# Mutating a minibinder against a four helix bundle protein

The target is a four helix bundle protein from Negativicutes.

Target sequence: MSRAATSVASNIAEGQSRGSAKDFIRFLYISNGSVAEIQTQLIICVEYGYLMQEDIDVAMDLAIQTAKMLNSLIKTIKIRNGMK

Starting binder: MSEEERRRRRREMREEAREFQEENAEREYELFESDDDDDDDEVFSEKIELILGYVYMLKEYLSVL

Predicted complex (target, then binder):
């Protein structure tokens, strides 16, 4: 899970360093995929009894908000660049 | 790290995450929930900065699970 969270930040940074909006969007989608992986792994940990629901609630909320903001950022980039 | 220390750190991080979200609630709303679609470079940068703040808090919390 920690490796997936690092991937979220590193892919945002990688996308920023590229010189094209299309590449930036691609890396933002990769970041969003890492957020979804974290959410899934947290749910599985509770399902198998490794963690309690209250142990993951804060992380789930942070992940959900991160994904929402990443999606909004992708939309903004598309609008700025006249993309579909 | 002991399980007792993990539980203590989780409690501390839970409180810190709540404070982070409360401190940034109005900023988050203005940046992402408003009907203003005219983003300049400063607003765009602020959106990225806030996302990275959430990613940092998430990473820190995951480290104590």
């Amino acid at each position: 899970m920690s490796r997936a969270a690092t991937s979220v930040a590193s892919n945002i940074a990688e996308g920023q360093s590229r010189g094209s909006a299309k590449d930036f969007i691609r890396f933002l989608y990769i970041s969003n995929g890492s957020v979804a992986e974290i959410q899934t792994q947290l749910i599985i940990c509770v399902e198998y009894g490794y963690l309690m629901q209250e142990d993951i609630d804060v992380a789930m909320d942070l992940a959900i908000q991160t994904a929402k903001m990443l999606n909004s950022l992708i939309k903004t980039i598309k609008i700025r660049n006249g993309m579909k | 790290m002991s399980e007792e220390e993990r539980r203590r750190r989780r409690r501390e991080m839970r409180e810190e995450a709540r404070e982070f979200q409360e401190e940034n609630a109005e900023r988050e709303y203005e940046l992402f929930e408003s009907d203003d679609d005219d983003d300049d470079d400063e607003v765009f940068s602020e959106k990225i900065e806030l996302i990275l703040g959430y990613v940092y808090m998430l990473k820190e919390y995951l480290s104590v699970l």

All structures here, and all verdicts on whether a mutation strengthens, weakens or maintains binding, are computed rather than measured.

## Trial 1: D to L at position 39, K to R at position 59

In the starting binder, our first template, loop residue D39 touches target T76, and K59 in helix 2 touches target A5. The mutations are predicted to be harmless, but are not kept. L39 shifts to target I79 and R80 while R59 stays on A5, suggesting an even exchange.

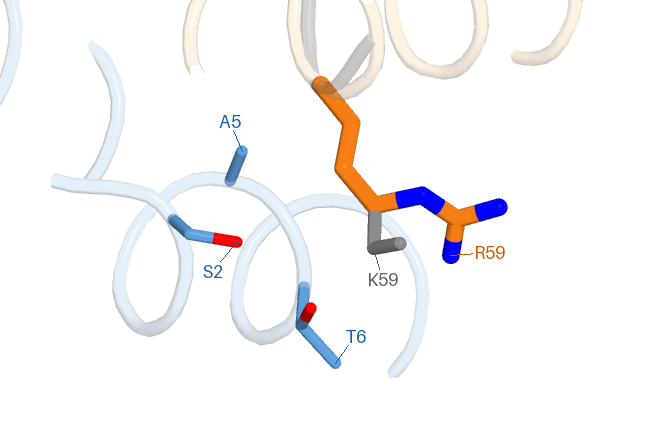
K to R at position 59 near target S2, A5 and T6, with the old side chain gray, the new orange and target residues blue. These views use one predicted model apiece and draw its polar contacts as dashes; the text counts only contacts that most of the models share.

## Trial 2: F to N at position 32, L to S at position 52, L to A at position 58

F32 in helix 1 covers target M69 and S72. In helix 2, L52 meets target A9 and I12, and L58 nestles among target I38, A59, L62 and A63. Predicted binding is weaker. N32 hydrogen-bonds to S72, but S52 loses steady contact and A58 reaches only target L62. Reduced hydrophobic burial is the likely cost.

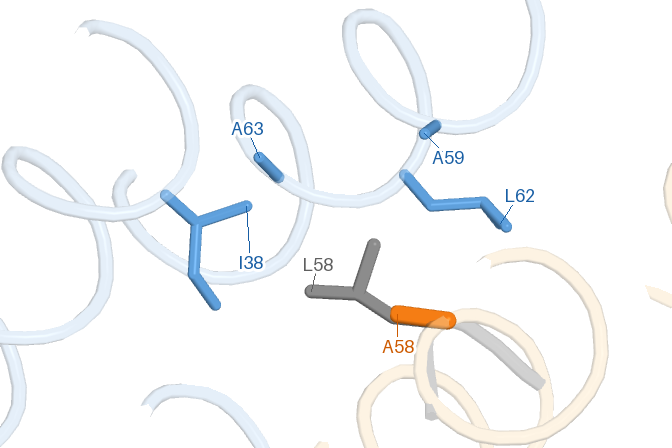
L to A at position 58, with target I38, A59, L62 and A63.

## Trial 3: Q to M at position 21, F to L at position 44

Q21 in helix 1 grazes target L62, while F44 in helix 2 contacts target F24, L73, T76, I77 and R80. The modelled interface improves, and this becomes the template. M21 lies against target D61 and L62, L44 retains only L73, and binder R14 gains a salt bridge to target D55. Methionine's nonpolar packing may outweigh the lost ring.

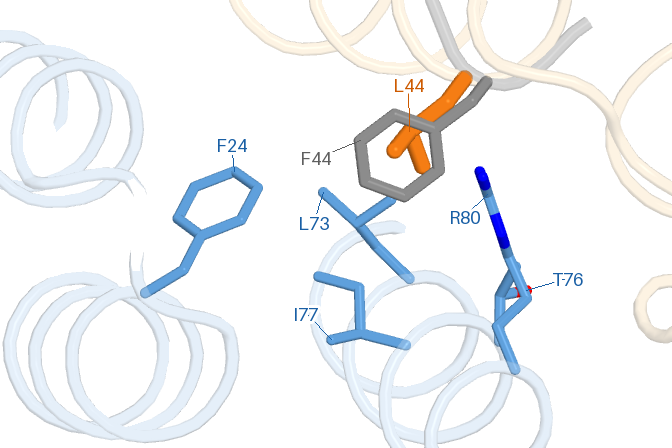
F to L at position 44, with target F24, L73, T76, I77 and R80.

## Trial 4: S to Q at position 45, S to D at position 63

Neither helix 2 serine contacts the target steadily. Predicted binding is about the same, so the template stays. Q45 and D63 hydrogen-bond to target Q16 and S2 respectively, but binder D36 and I48 lose contacts. Such bonds may barely repay the cost of displacing water.

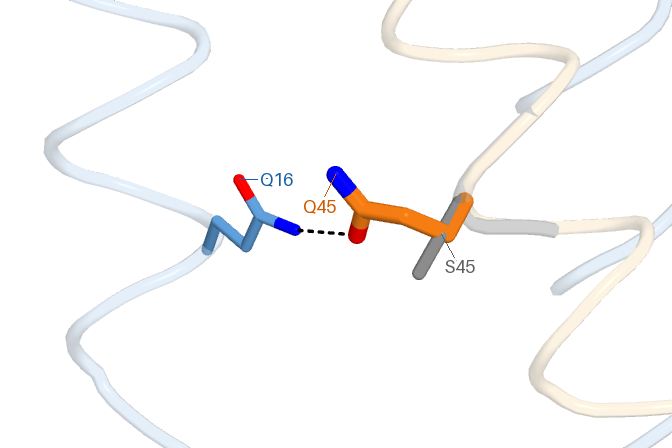
S to Q at position 45, beside target Q16.

## Trial 5: E to K at position 28, D to T at position 39, Y to K at position 56

E28 in helix 1 hydrogen-bonds to target Q65 and touches M69. D39 rests on target T76, and Y56 in helix 2 has no steady partner. The variant is far superior by the score and becomes the template.

K28 lies along Q65 and M69, and binder Y54 now hydrogen-bonds to Q65. T39 keeps T76 and adds packing and a backbone hydrogen bond with target R80, while K56 remains unengaged. A better seated loop or reduced negative charge on this acidic binder could contribute, but no mutation is tested alone.

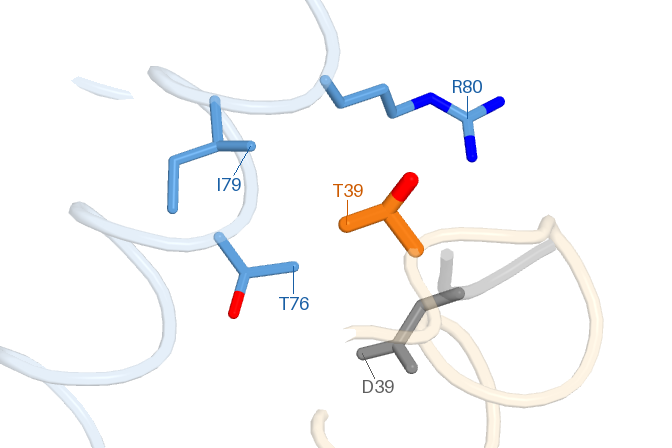
D to T at position 39, with target T76, I79 and R80.

## Trial 6: R to F at position 10, F to D at position 32, T to Q at position 39

R10 in helix 1 forms a salt bridge with target D55, F32 covers target M69 and S72, and T39 holds target T76 and R80. The modelled interface deteriorates sharply. F10 touches D55 without pairing its charge, and D32 and Q39 only skim the target. Several anchors probably loosen together.

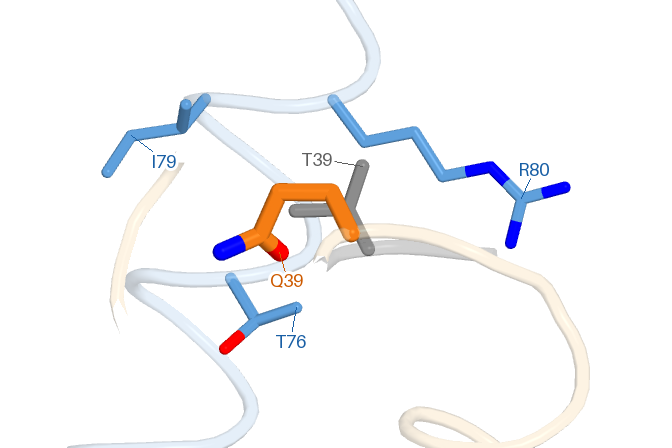
T to Q at position 39, with target T76, I79 and R80.

## Trial 7: F to L at position 32, M to D at position 57, Y to I at position 61

F32 meets target M69 and S72. In helix 2, M57 touches target L62, while Y61 covers target V58 and A59 and hydrogen-bonds to the D55 backbone. The combination is predicted to be harmful. L32 loses S72, I61 loses the hydrogen bond, and D57 sets a charge against target L62, a likely mismatch.

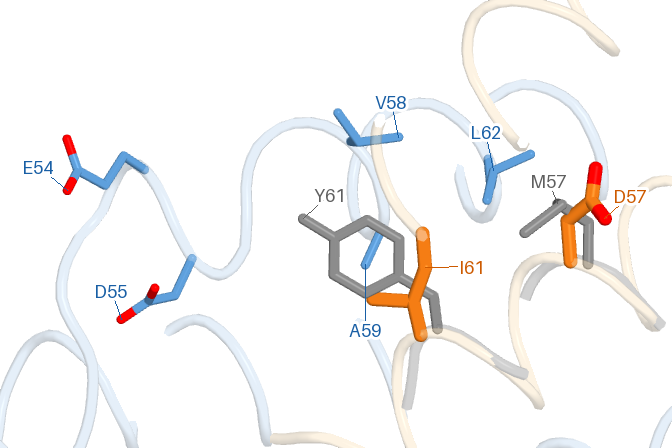
Y to I at position 61 and M to D at position 57, near target D55, V58, A59 and L62.

## Trial 8: F to I at position 20, Y to I at position 54

F20 in helix 1 brushes target L62. Y54 in helix 2 spans target L62, Q65 and M69, hydrogen-bonding to Q65. Predicted binding is much weaker. I20 has no steady contact, and I54 keeps L62 and M69 but loses Q65. Tyrosine's reach and hydroxyl plausibly matter, though position 20 may share responsibility.

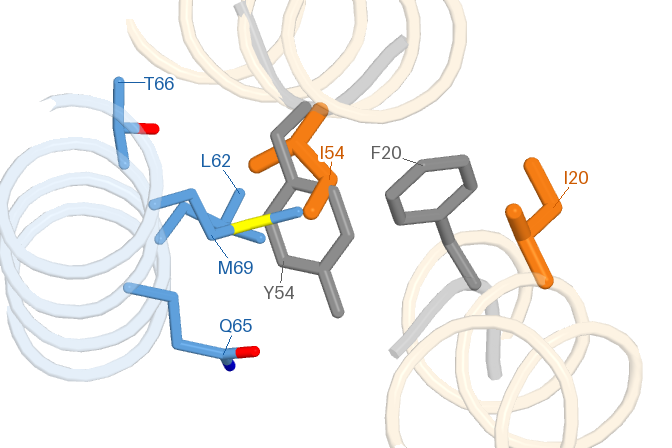
Y to I at position 54 and F to I at position 20, near target L62, Q65 and M69.

## Trial 9: I to M at position 48, Y to R at position 54

I48 in helix 2 contacts target Q16, F24 and L73, and Y54 bridges target L62, Q65 and M69. This pair is far inferior by the score. M48 adds target I12, while R54 still bonds to Q65 but leaves L62. Alongside trial 8, this suggests that the site favors ring packing and hydrogen bonding together.

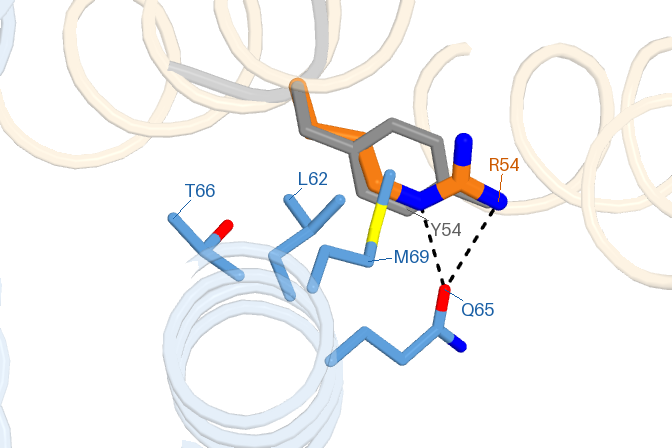
Y to R at position 54, with target L62, Q65, T66 and M69.

## Trial 10: M to A at position 13, Y to N at position 61

M13 in helix 1 lacks steady contact, whereas Y61 engages target V58, A59 and the D55 backbone. Predicted binding is stronger, and both mutations enter the template. A13 stays unengaged, and N61 touches only target L62. Binder L58 gains contact with target I38, and K28 bonds to target Q65. Smaller side chains may let the helices settle better, though the mutated residues' own contacts do not explain the gain.

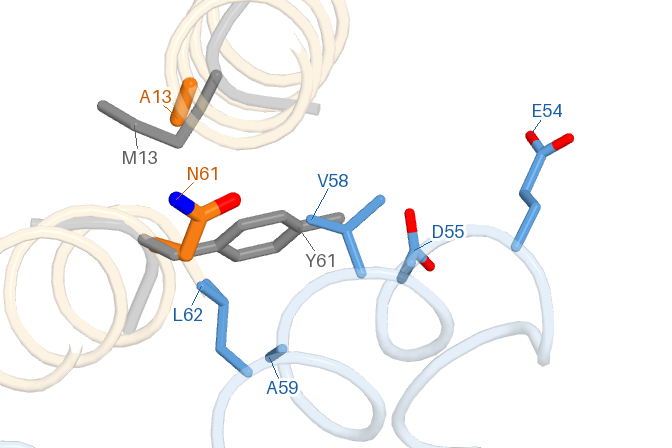
Y to N at position 61 and M to A at position 13, with target D55, V58, A59 and L62.

## Trial 11: M to Q at position 21, K to Q at position 59, N to Y at position 61

M21 and N61 touch target L62, while K59 meets target A5 and hydrogen-bonds to T6. The modelled interface deteriorates. Q21 keeps its contact, Q59 loses T6, and Y61 recovers its earlier partners. Binder L58 loses target I38, hinting that tyrosine at 61 hinders neighboring packing.

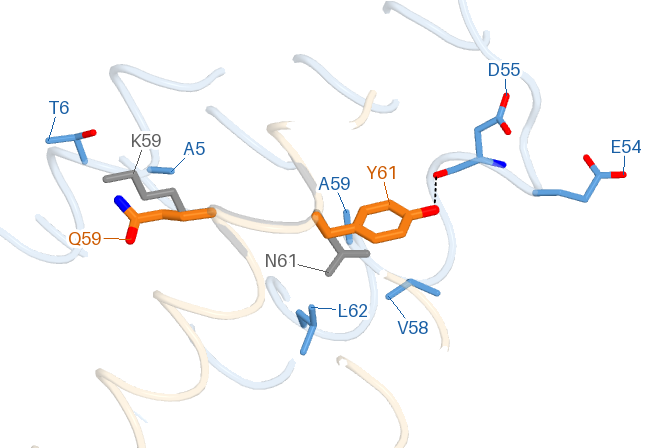
N to Y at position 61 and K to Q at position 59, with target A5, T6, D55 and V58.

## Trial 12: E to R at position 19, S to N at position 34

Neither E19 in helix 1 nor S34 in the loop has a steady target partner. The swaps are predicted to be harmless and are not retained. The replacements also lack partners, probably explaining why even a charge reversal matters little.

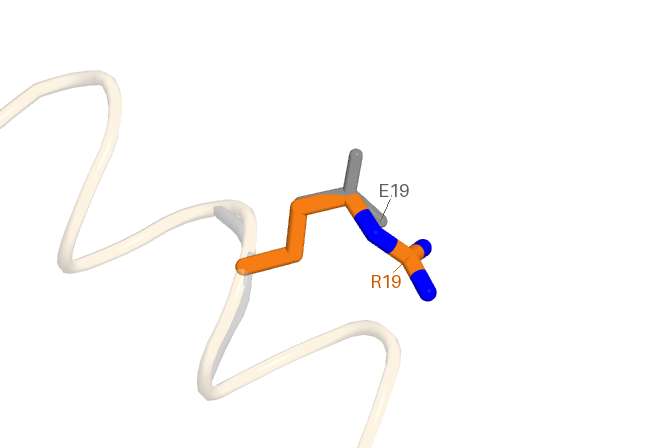
E to R at position 19, with no target residue close enough to draw.

## Trial 13: R to Y at position 14, V to I at position 55, L to I at position 62

R14 in helix 1 touches target V58. In helix 2, V55 meets target V8 and A9, and binder L62 meets target M1, I38 and L42. The result is inferior by the score. Y14 adds a bond to the target D55 backbone, I55 trades A9 for target T66, and I62 loses L42. Shape seems to matter even among similar hydrophobic residues.

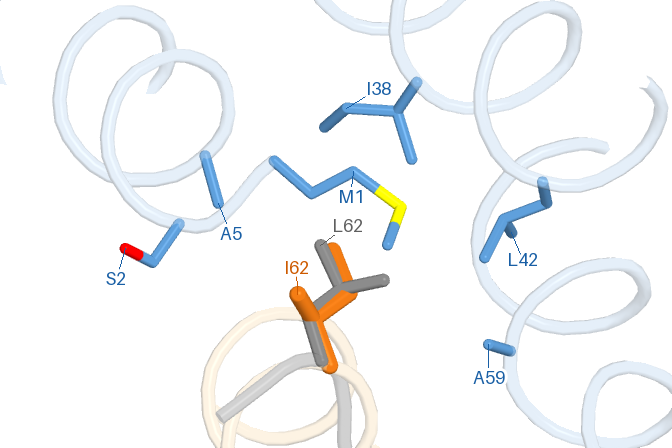
L to I at position 62, with target M1, I38 and L42.

## Trial 14: E to D at position 33, S to N at position 34, D to S at position 40

E33, ending helix 1, and loop residue S34 lack steady contacts, while nearby D40 grazes target R80. Predicted binding hardly moves, and the template stands. The new residues behave like the old, suggesting tolerant positions.

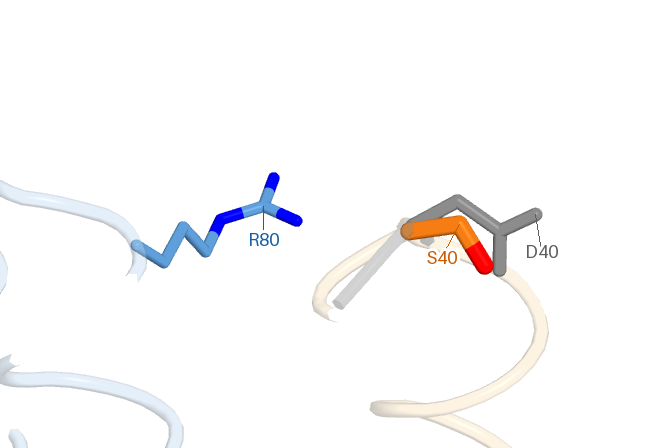
D to S at position 40, beside target R80.

## Trial 15: E to R at position 22, I to T at position 48

E22 in helix 1 has no steady partner, and I48 sits against target Q16, F24 and L73. The pair is predicted to be harmless but is not adopted. R22 remains unengaged and T48 only brushes the patch, so close packing there may be dispensable.

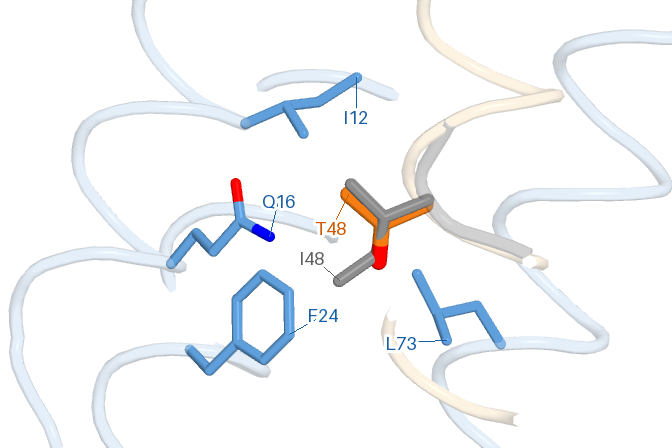
I to T at position 48, with target I12, Q16, F24 and L73.

## Trial 16: R to A at position 18, N to D at position 61

R18 in helix 1 leans on target V58, and N61 on target L62. Predicted binding weakens. A18 loses its contact, and binder D61 scarcely reaches target V58, A59 and L62. Lost packing and a charge beside nonpolar residues are both plausible causes.

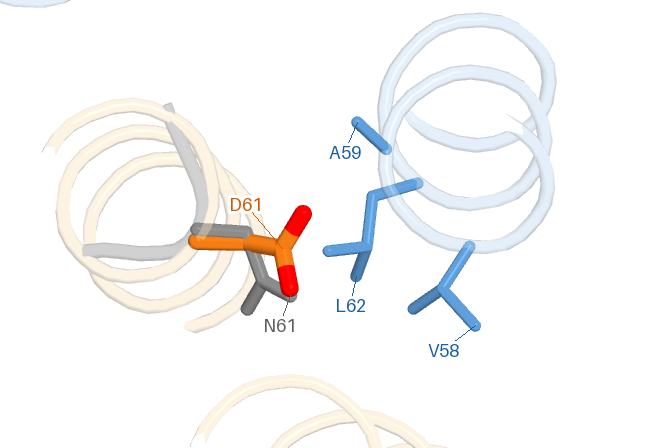
N to D at position 61, with target V58, A59 and L62.

## What this target wants from a binder

The best design overall combines the mutations of trials 3, 5 and 10. It is far superior to the start by the score, and its interface is predicted with confidence.

Final sequence: MSEEERRRRRREAREEAREFMEENAERKYELFESDDDDTDDEVLSEKIELILGYVKMLKENLSVL

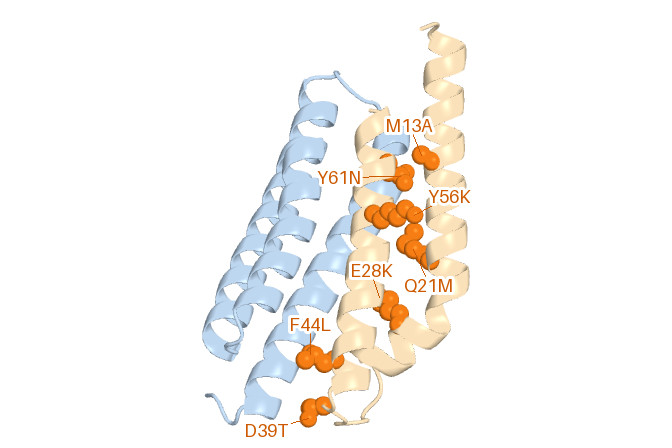
The whole final complex, with the target pale blue, the binder pale orange and side chains that differ from the start as orange spheres.

The predictions favor a hydrophobic face on binder helix 2, built from I51, L52, V55, M57, L58 and L62, with Y54 supplying a ring and a hydroxyl beside target Q65. Helix 1 supports it with M21 on target L62, K28 at target Q65, F32 over target M69, R18 on target V58 and R10 paired with target D55. Threonine at 39 and a small, neutral asparagine at 61 complete the favored pattern.

The predictions disfavor shrinking or reshaping the leucines at 52, 58 and 62, replacing Y54, and placing acidic residues against nonpolar patches from positions 32, 57 or 61. Because the mutations come in groups, each of these preferences remains an inference.